User: The target is a helix-turn-helix conjugative transposon-like domain-containing protein from Chengkuizengella, possibly just one domain of it. Where does my antibody Fv sit on it?

Target: MQKEGNSNHTSEDRYFLTLVEKAKTGDKESMNEILQLFEEDILKLIKYIPMPREDANQALITEFLSLILEEPKKN

Starting Fv: VH: QVQLVQSGAEVKKPGSSVKVSCKASGGSFSDYAYSWVRQAPGQGLEWMGGINLIYGTTNYAQKFQGRVTITADESTSTAYMELSSLRSEDTAVYYCARGGVIRPQLDFWGQGTLVTVSS VL: DIVMTQSPDSLAVSLGERATINCKSSQSLLNSNLGIDYLAWYQQKPGQPPKLLIYWADLRASGVPDRFSGSGSGTDFTLTISSLQAEDVAVYYCQQGYSSLYTFGQGTKVEIK

The predicted pose of the binder on its target:
């Protein structure tokens, strides 16, 4: 048992990193939970980004998750 | 907590129009897409069209193009579907359903509105 | 338009037995960058609106019992009810959300044998 001097770390940061690790393995529940955590922010960004209307949502969501997961957007 | 409440049943004559309303509560109305899905007696689900309120765009199934108009009123949080030139085969239950802009599946459905077209 | 075809049209299964419903799309529903298929399953009990069961091919919606599972990718998808209960008597629909022009399968009626 050990007590660390860094009391400012949050369990939210650790939980988020756990979601990212799971999502990198292809876990869709973790991917969905990441989208839920940022839902309001994503919707605000969608309104400002000039993209083709009919497929813009999925393209934006793909780029967002690729950035969060630090993965290439294309195969 | 999200709830979609539709207008009541209607009886219409052939050649007339019907406008069904769908009032949304429990969320930010303008952050979603709303679909209209109908079901004739004993038949399957048939997607008619939808409105994406983020982009203000509408899409209609080819079968209904030219007869259906889908609109929304943000001040009342209400989506509308108007079907014109009604025929007896348009007798059906009409559902509104909410889909996300992020997640397109239809996760909340209204109670349905029976529209009967008969002479 | 993406055509969704279900099989069988109807299915009679004994209580506690496995029910399997297939759905095939005329084109791929896969976002290959994310590994996500835009395929949903709905349950419709008599006299009720449809209810979302499964999205992204295999994720259960909130409150859906774990006897319901989805599988498949690309063009071929399956809904499995591992142990049929009396309350599972319903019509089941697959639906693609890959296109902005959504389409449903024709439905599969599940009954108790």

Model: On a mostly helical site, where L35, I42, L43, I46 and I61 offer hydrophobic surface and K28, N32, Q58 and T62 offer polar partners. All structures and outcomes here are computed predictions, not laboratory measurements. Binder residues carry HC or LC for heavy or light chain, numbered sequentially along each; unprefixed residues are the target's.

User: How would HC Y to R at position 55, with LC N to V at position 33, change engagement?

Model: Predicted engagement strengthens, making this design the incumbent, the one to build on. HC Y55 rests against I46, R53 and A56; arginine instead hydrogen-bonds to the backbone of I46, I49 and M51, plausibly because its long side chain brings donors to exposed carbonyls. LC V33 keeps the T62 contact. Neither change is tested alone.

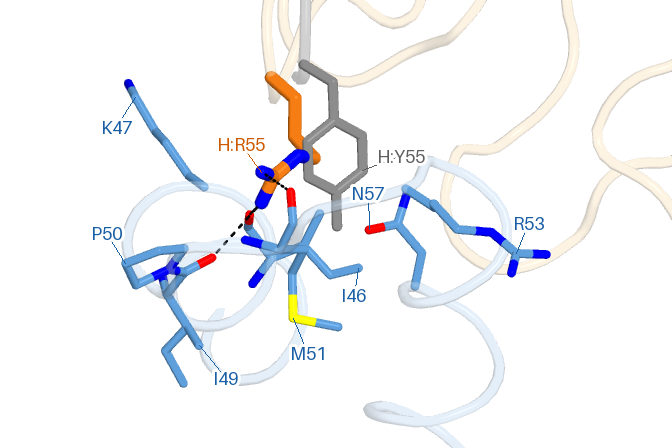
HC Y to R at position 55, old side chain gray and new orange, with target I46, I49 and M51 in blue. In every panel, a dashed line is a polar contact in that particular model; the text counts only contacts that most of the models share.

User: Is LC Y to F at position 38, with LC D to T at position 58, enhancing, neutral or detrimental?

Model: Detrimental to predicted affinity. Without its hydroxyl, LC 38 loses the hydrogen bond to Q58, and LC T58 only grazes K28, where aspartate forms a salt bridge. The incumbent stays.

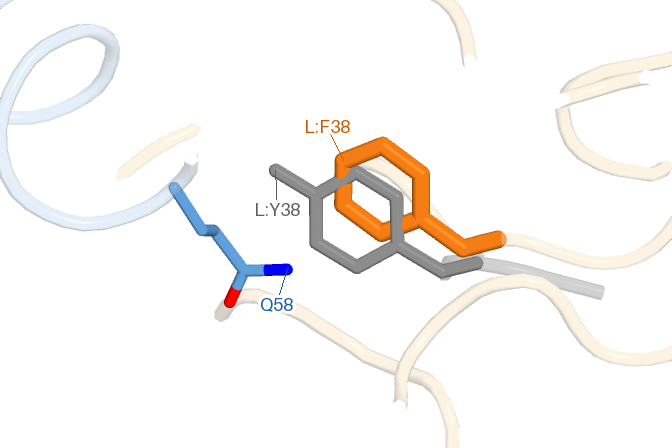
LC Y to F at position 38, beside target Q58.

User: What's the verdict on LC N to Y at position 31 and LC Y to Q at position 55?

Model: Unfavourable, with weaker modelled binding. LC Y31 trades a T62 hydrogen bond for packing against Q58, A59 and T62, while LC Q55 loses the bond to N32. The added packing apparently cannot compensate.

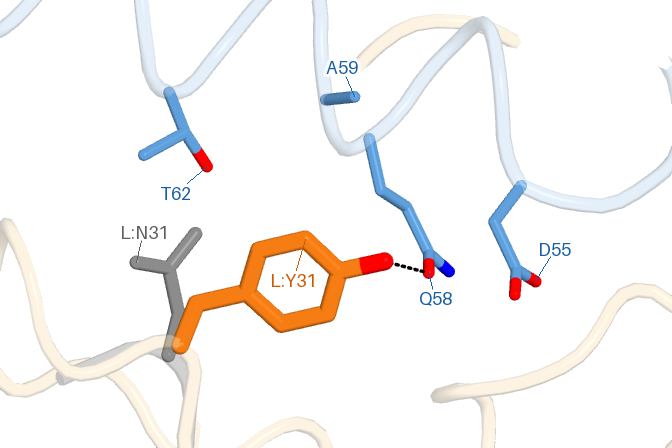
LC N to Y at position 31, near target Q58, A59 and T62.

User: Do HC I to F at position 102 and LC L to I at position 34 undermine the incumbent?

Model: Yes, predicted binding weakens. HC I102 nestles among L35, E39, I42, L43 and I61; the ring gains I46 but leaves L35, suggesting a poorer fit. LC 34 keeps T62 and L65.

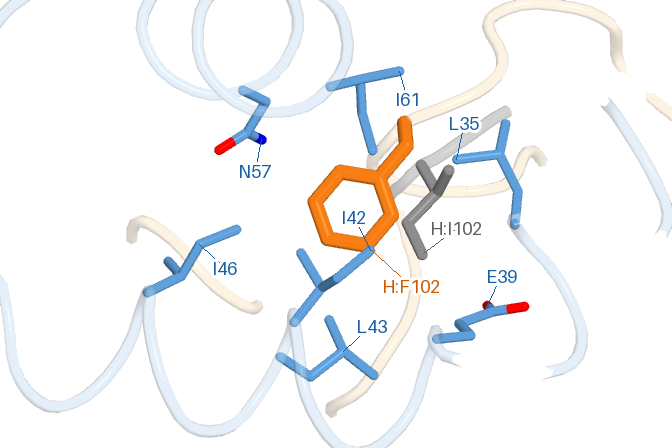
HC I to F at position 102, among target L35, I42, I46 and I61.

User: Are HC I to F at position 54, R to F at position 55 and Q to G at position 105 deleterious together?

Model: Yes, computed binding suffers. HC F55 lies against I46, R53, E54 and N57 but cannot donate arginine's hydrogen bonds. HC 54 keeps its partners, and HC 105 has no stable contact either way.

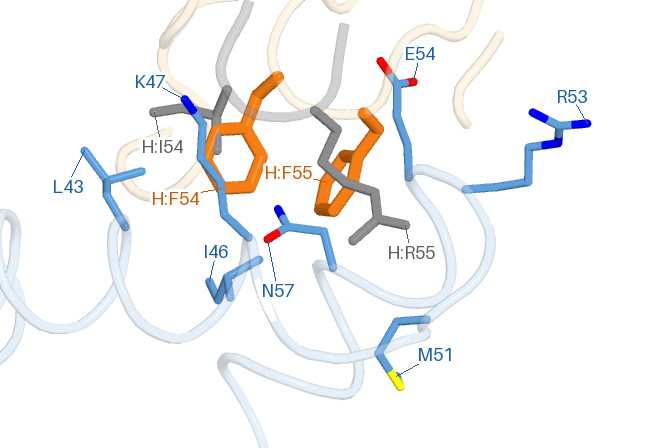
HC I to F at position 54 and R to F at position 55, with target L43, I46 and R53.

User: How would LC Y to L at position 55 and LC L to E at position 59 change engagement?

Model: Predicted engagement falls sharply. No reliable pose emerges, so explanations are tentative: leucine cannot make tyrosine's bond to N32, and glutamate puts negative charge where LC L59 meets K28 and the acidic E29.

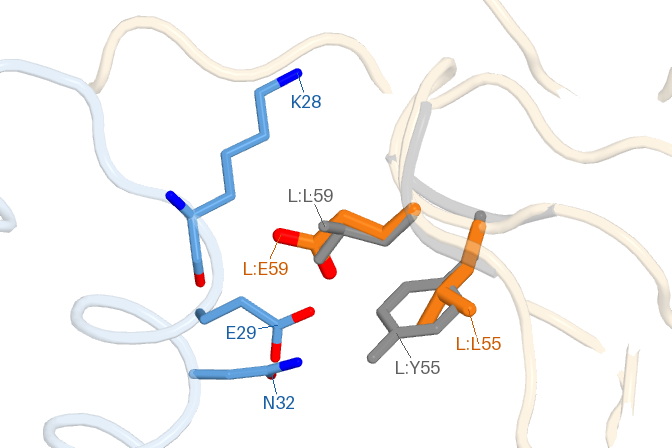
LC Y to L at position 55 and L to E at position 59, overlaid on the earlier pose beside target K28, E29 and N32.

User: Classify LC G to T at position 35, W to L at position 56 and L to I at position 59.

Model: Detrimental to computed affinity. LC W56 spans K28, M31, N32 and L35, with a backbone hydrogen bond to K28; leucine keeps only N32. LC I59 shifts from K28 toward N32, and LC T35 adds only glancing contacts. Lost coverage is a likely cost.

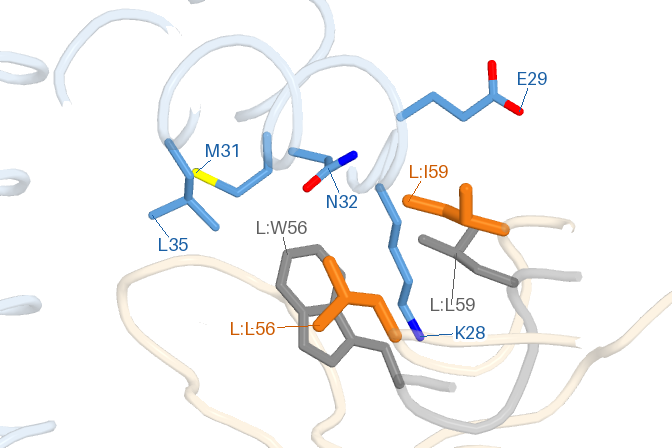
LC W to L at position 56 and L to I at position 59, with target K28, M31 and N32.

User: What's the verdict on HC R to A at position 55 and LC Y to R at position 38?

Model: Unfavourable: expected binding drops. Alanine gives up the bonds to the target backbone. LC R38 still hydrogen-bonds to Q58 but lacks the ring's packing.

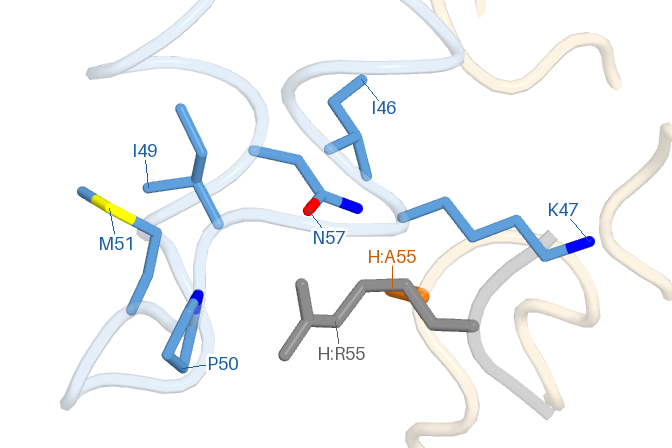
HC R to A at position 55, near target I46, I49 and M51.

User: Do HC R to Y at position 55, HC R to M at position 103 and LC Y to F at position 38 undermine the incumbent?

Model: Yes, in the prediction. HC Y55 bonds to the I46 and I49 backbone but misses M51. HC M103 and LC F38 keep their packing yet lose hydrogen bonds to N32 and Q58 respectively.

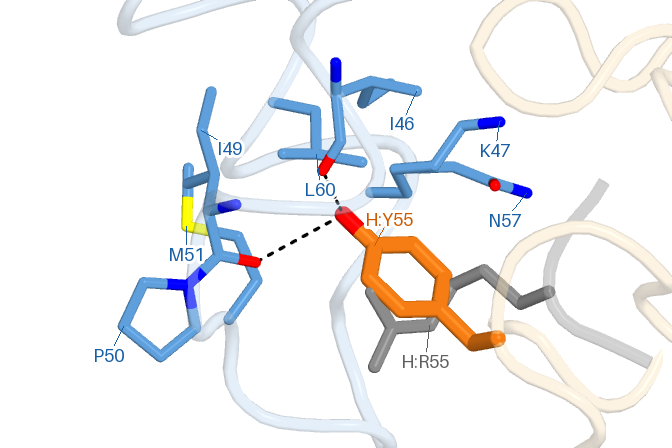
HC R to Y at position 55, with target I46, I49, M51 and L60.

User: Are HC N to S at position 52, HC R to Y at position 55 and LC Y to F at position 38 deleterious?

Model: Yes, modelled binding declines. This time HC Y55 merely leans on I46, so tyrosine's backbone bonding looks unreliable. LC F38 again lacks the Q58 bond, and HC S52 loses a faint N57 contact.

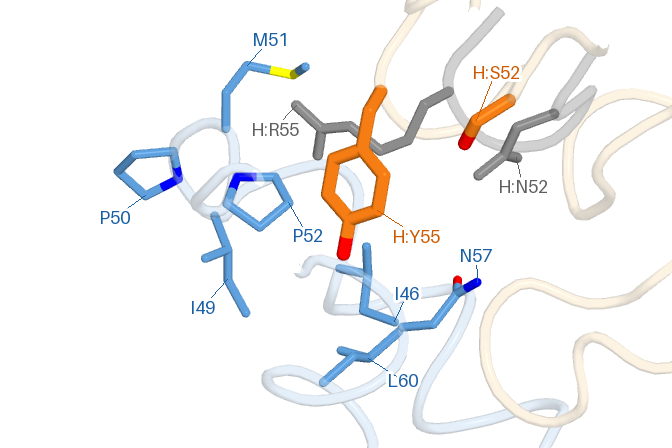
HC N to S at position 52 and R to Y at position 55, near target I46, M51 and N57.

User: How would HC I to V at position 54, HC R to N at position 103 and LC S to T at position 100 change engagement?

Model: Predicted engagement strengthens, and this becomes the incumbent. HC V54 still meets L43, I46 and K47. HC N103 keeps a bond to N32 but leaves L35, and LC T100 loosens contact with E54. LC I36 gains M31, but so do several weaker designs, so the contacts don't explain the improvement.

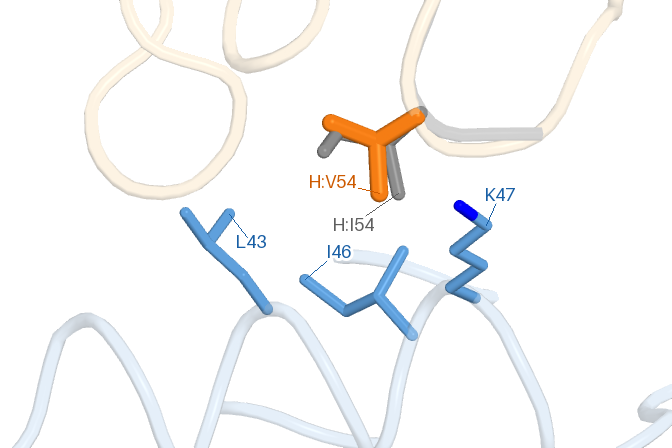
HC I to V at position 54, beside target L43, I46 and K47.

User: Classify HC D to N at position 31 with HC V to D at position 101.

Model: Detrimental to predicted affinity. HC 31 keeps L43, but HC 101 loses it, retaining I46, and HC R55's backbone bonds vanish. A carboxylate against hydrophobic surface may unsettle the neighbouring loop.

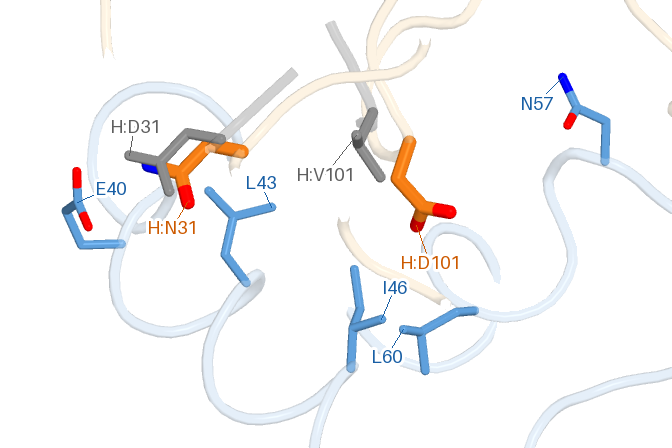
HC D to N at position 31 and V to D at position 101, with target L43 and I46.

User: What's the verdict on HC R to F at position 55 and LC L to Y at position 59?

Model: Strongly unfavourable, with much weaker predicted binding. HC F55 again swaps backbone bonds for packing. LC Y59 adds hydrogen bonds to E29 and N32, while HC N103 loses its own to N32. New bonds evidently need not repay lost ones.

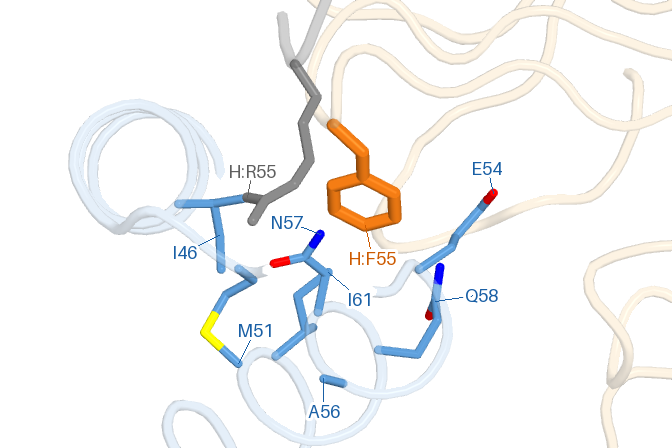
HC R to F at position 55, near target I46, E54, N57 and I61.

User: Do HC I to Y at position 102 and LC V to S at position 33 undermine the incumbent?

Model: Yes, computed binding weakens. HC Y102 gains I46 but drops E39 and L43, again suggesting that rings fit poorly here. LC S33 only brushes T62, which valine packs against.

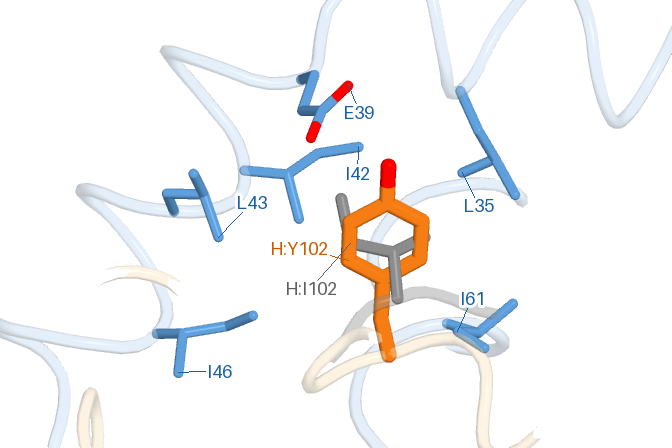
HC I to Y at position 102, among target L35, E39, L43 and I61.

User: Are LC I to F at position 36 and LC D to T at position 58 deleterious?

Model: No, they are predicted to be advantageous, and both enter the incumbent. LC F36 keeps M31 and extends to K28, plausibly along the lysine's hydrocarbon stem. LC T58 replaces the K28 salt bridge with a hydrogen bond, and the backbones of LC G97 and LC Y98 now bond to Q58. Since LC T58 also appears in a weaker design, its own contribution is unclear.

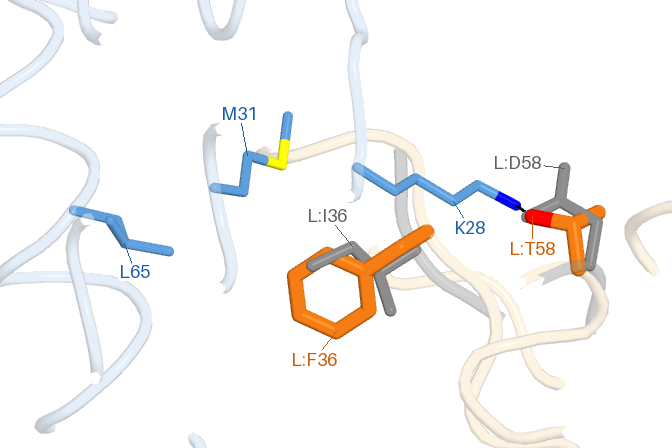
LC I to F at position 36 and D to T at position 58, with target K28 and M31.

User: How would HC V to Q at position 54, HC N to H at position 103 and LC F to Q at position 36 change engagement?

Model: Predicted engagement weakens greatly, leaving no trustworthy pose. The glutamines put polar groups where valine meets I46 and K47 and phenylalanine meets K28 and M31, and histidine may disturb the N32 bond. Any of these could contribute.

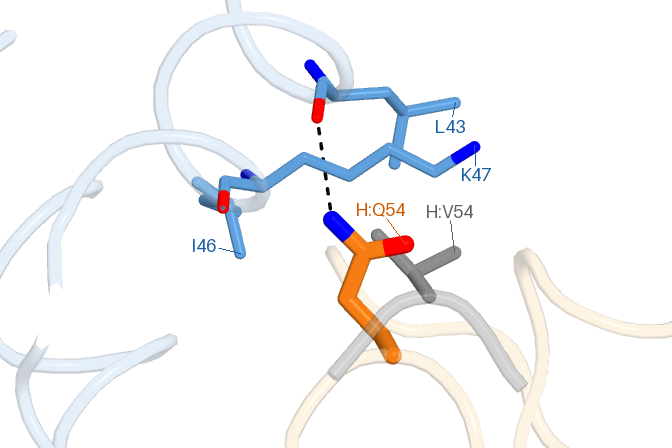
HC V to Q at position 54, with target L43, I46 and K47.

User: Which design comes out best?

Model: The incumbent, carrying HC V54, R55 and N103, and LC V33, F36, T58 and T100. It is predicted to bind far better than the start, with moderate confidence in its interface.

Final Fv: VH: QVQLVQSGAEVKKPGSSVKVSCKASGGSFSDYAYSWVRQAPGQGLEWMGGINLVRGTTNYAQKFQGRVTITADESTSTAYMELSSLRSEDTAVYYCARGGVINPQLDFWGQGTLVTVSS VL: DIVMTQSPDSLAVSLGERATINCKSSQSLLNSVLGFDYLAWYQQKPGQPPKLLIYWATLRASGVPDRFSGSGSGTDFTLTISSLQAEDVAVYYCQQGYSTLYTFGQGTKVEIK

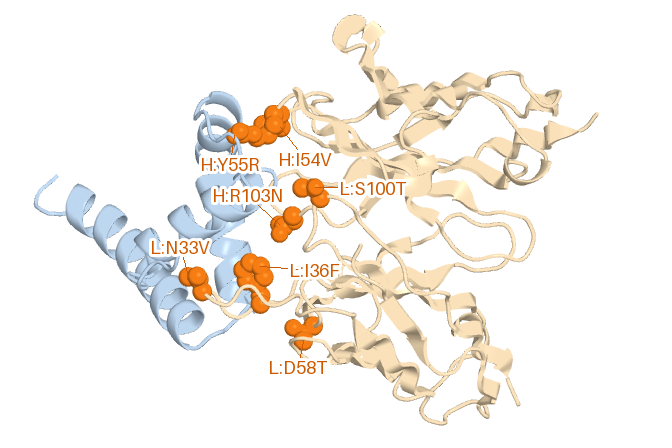
The final complex, target pale blue and binder pale orange, with changed side chains as orange spheres.

User: What does this target want from a binder?

Model: The predictions favour aliphatic side chains at HC 54, 101 and 102 against the hydrophobic helical surface, and arginine at HC 55 to reach the backbone of I46, I49 and M51. They favour aromatic cover of K28 and M31 from LC F36 and LC W56, with leucine at LC 59. Polar partners suit the rest: HC N103 and LC Y55 for N32, LC N31 for T62, and LC Y38 beside Q58.

They disfavour rings at HC 55 or 102, charge at HC 101, glutamine at HC 54 or LC 36, a smaller LC 56, and replacing the tyrosines at LC 38 and 55. Because the changes come in groups, each preference is an inference.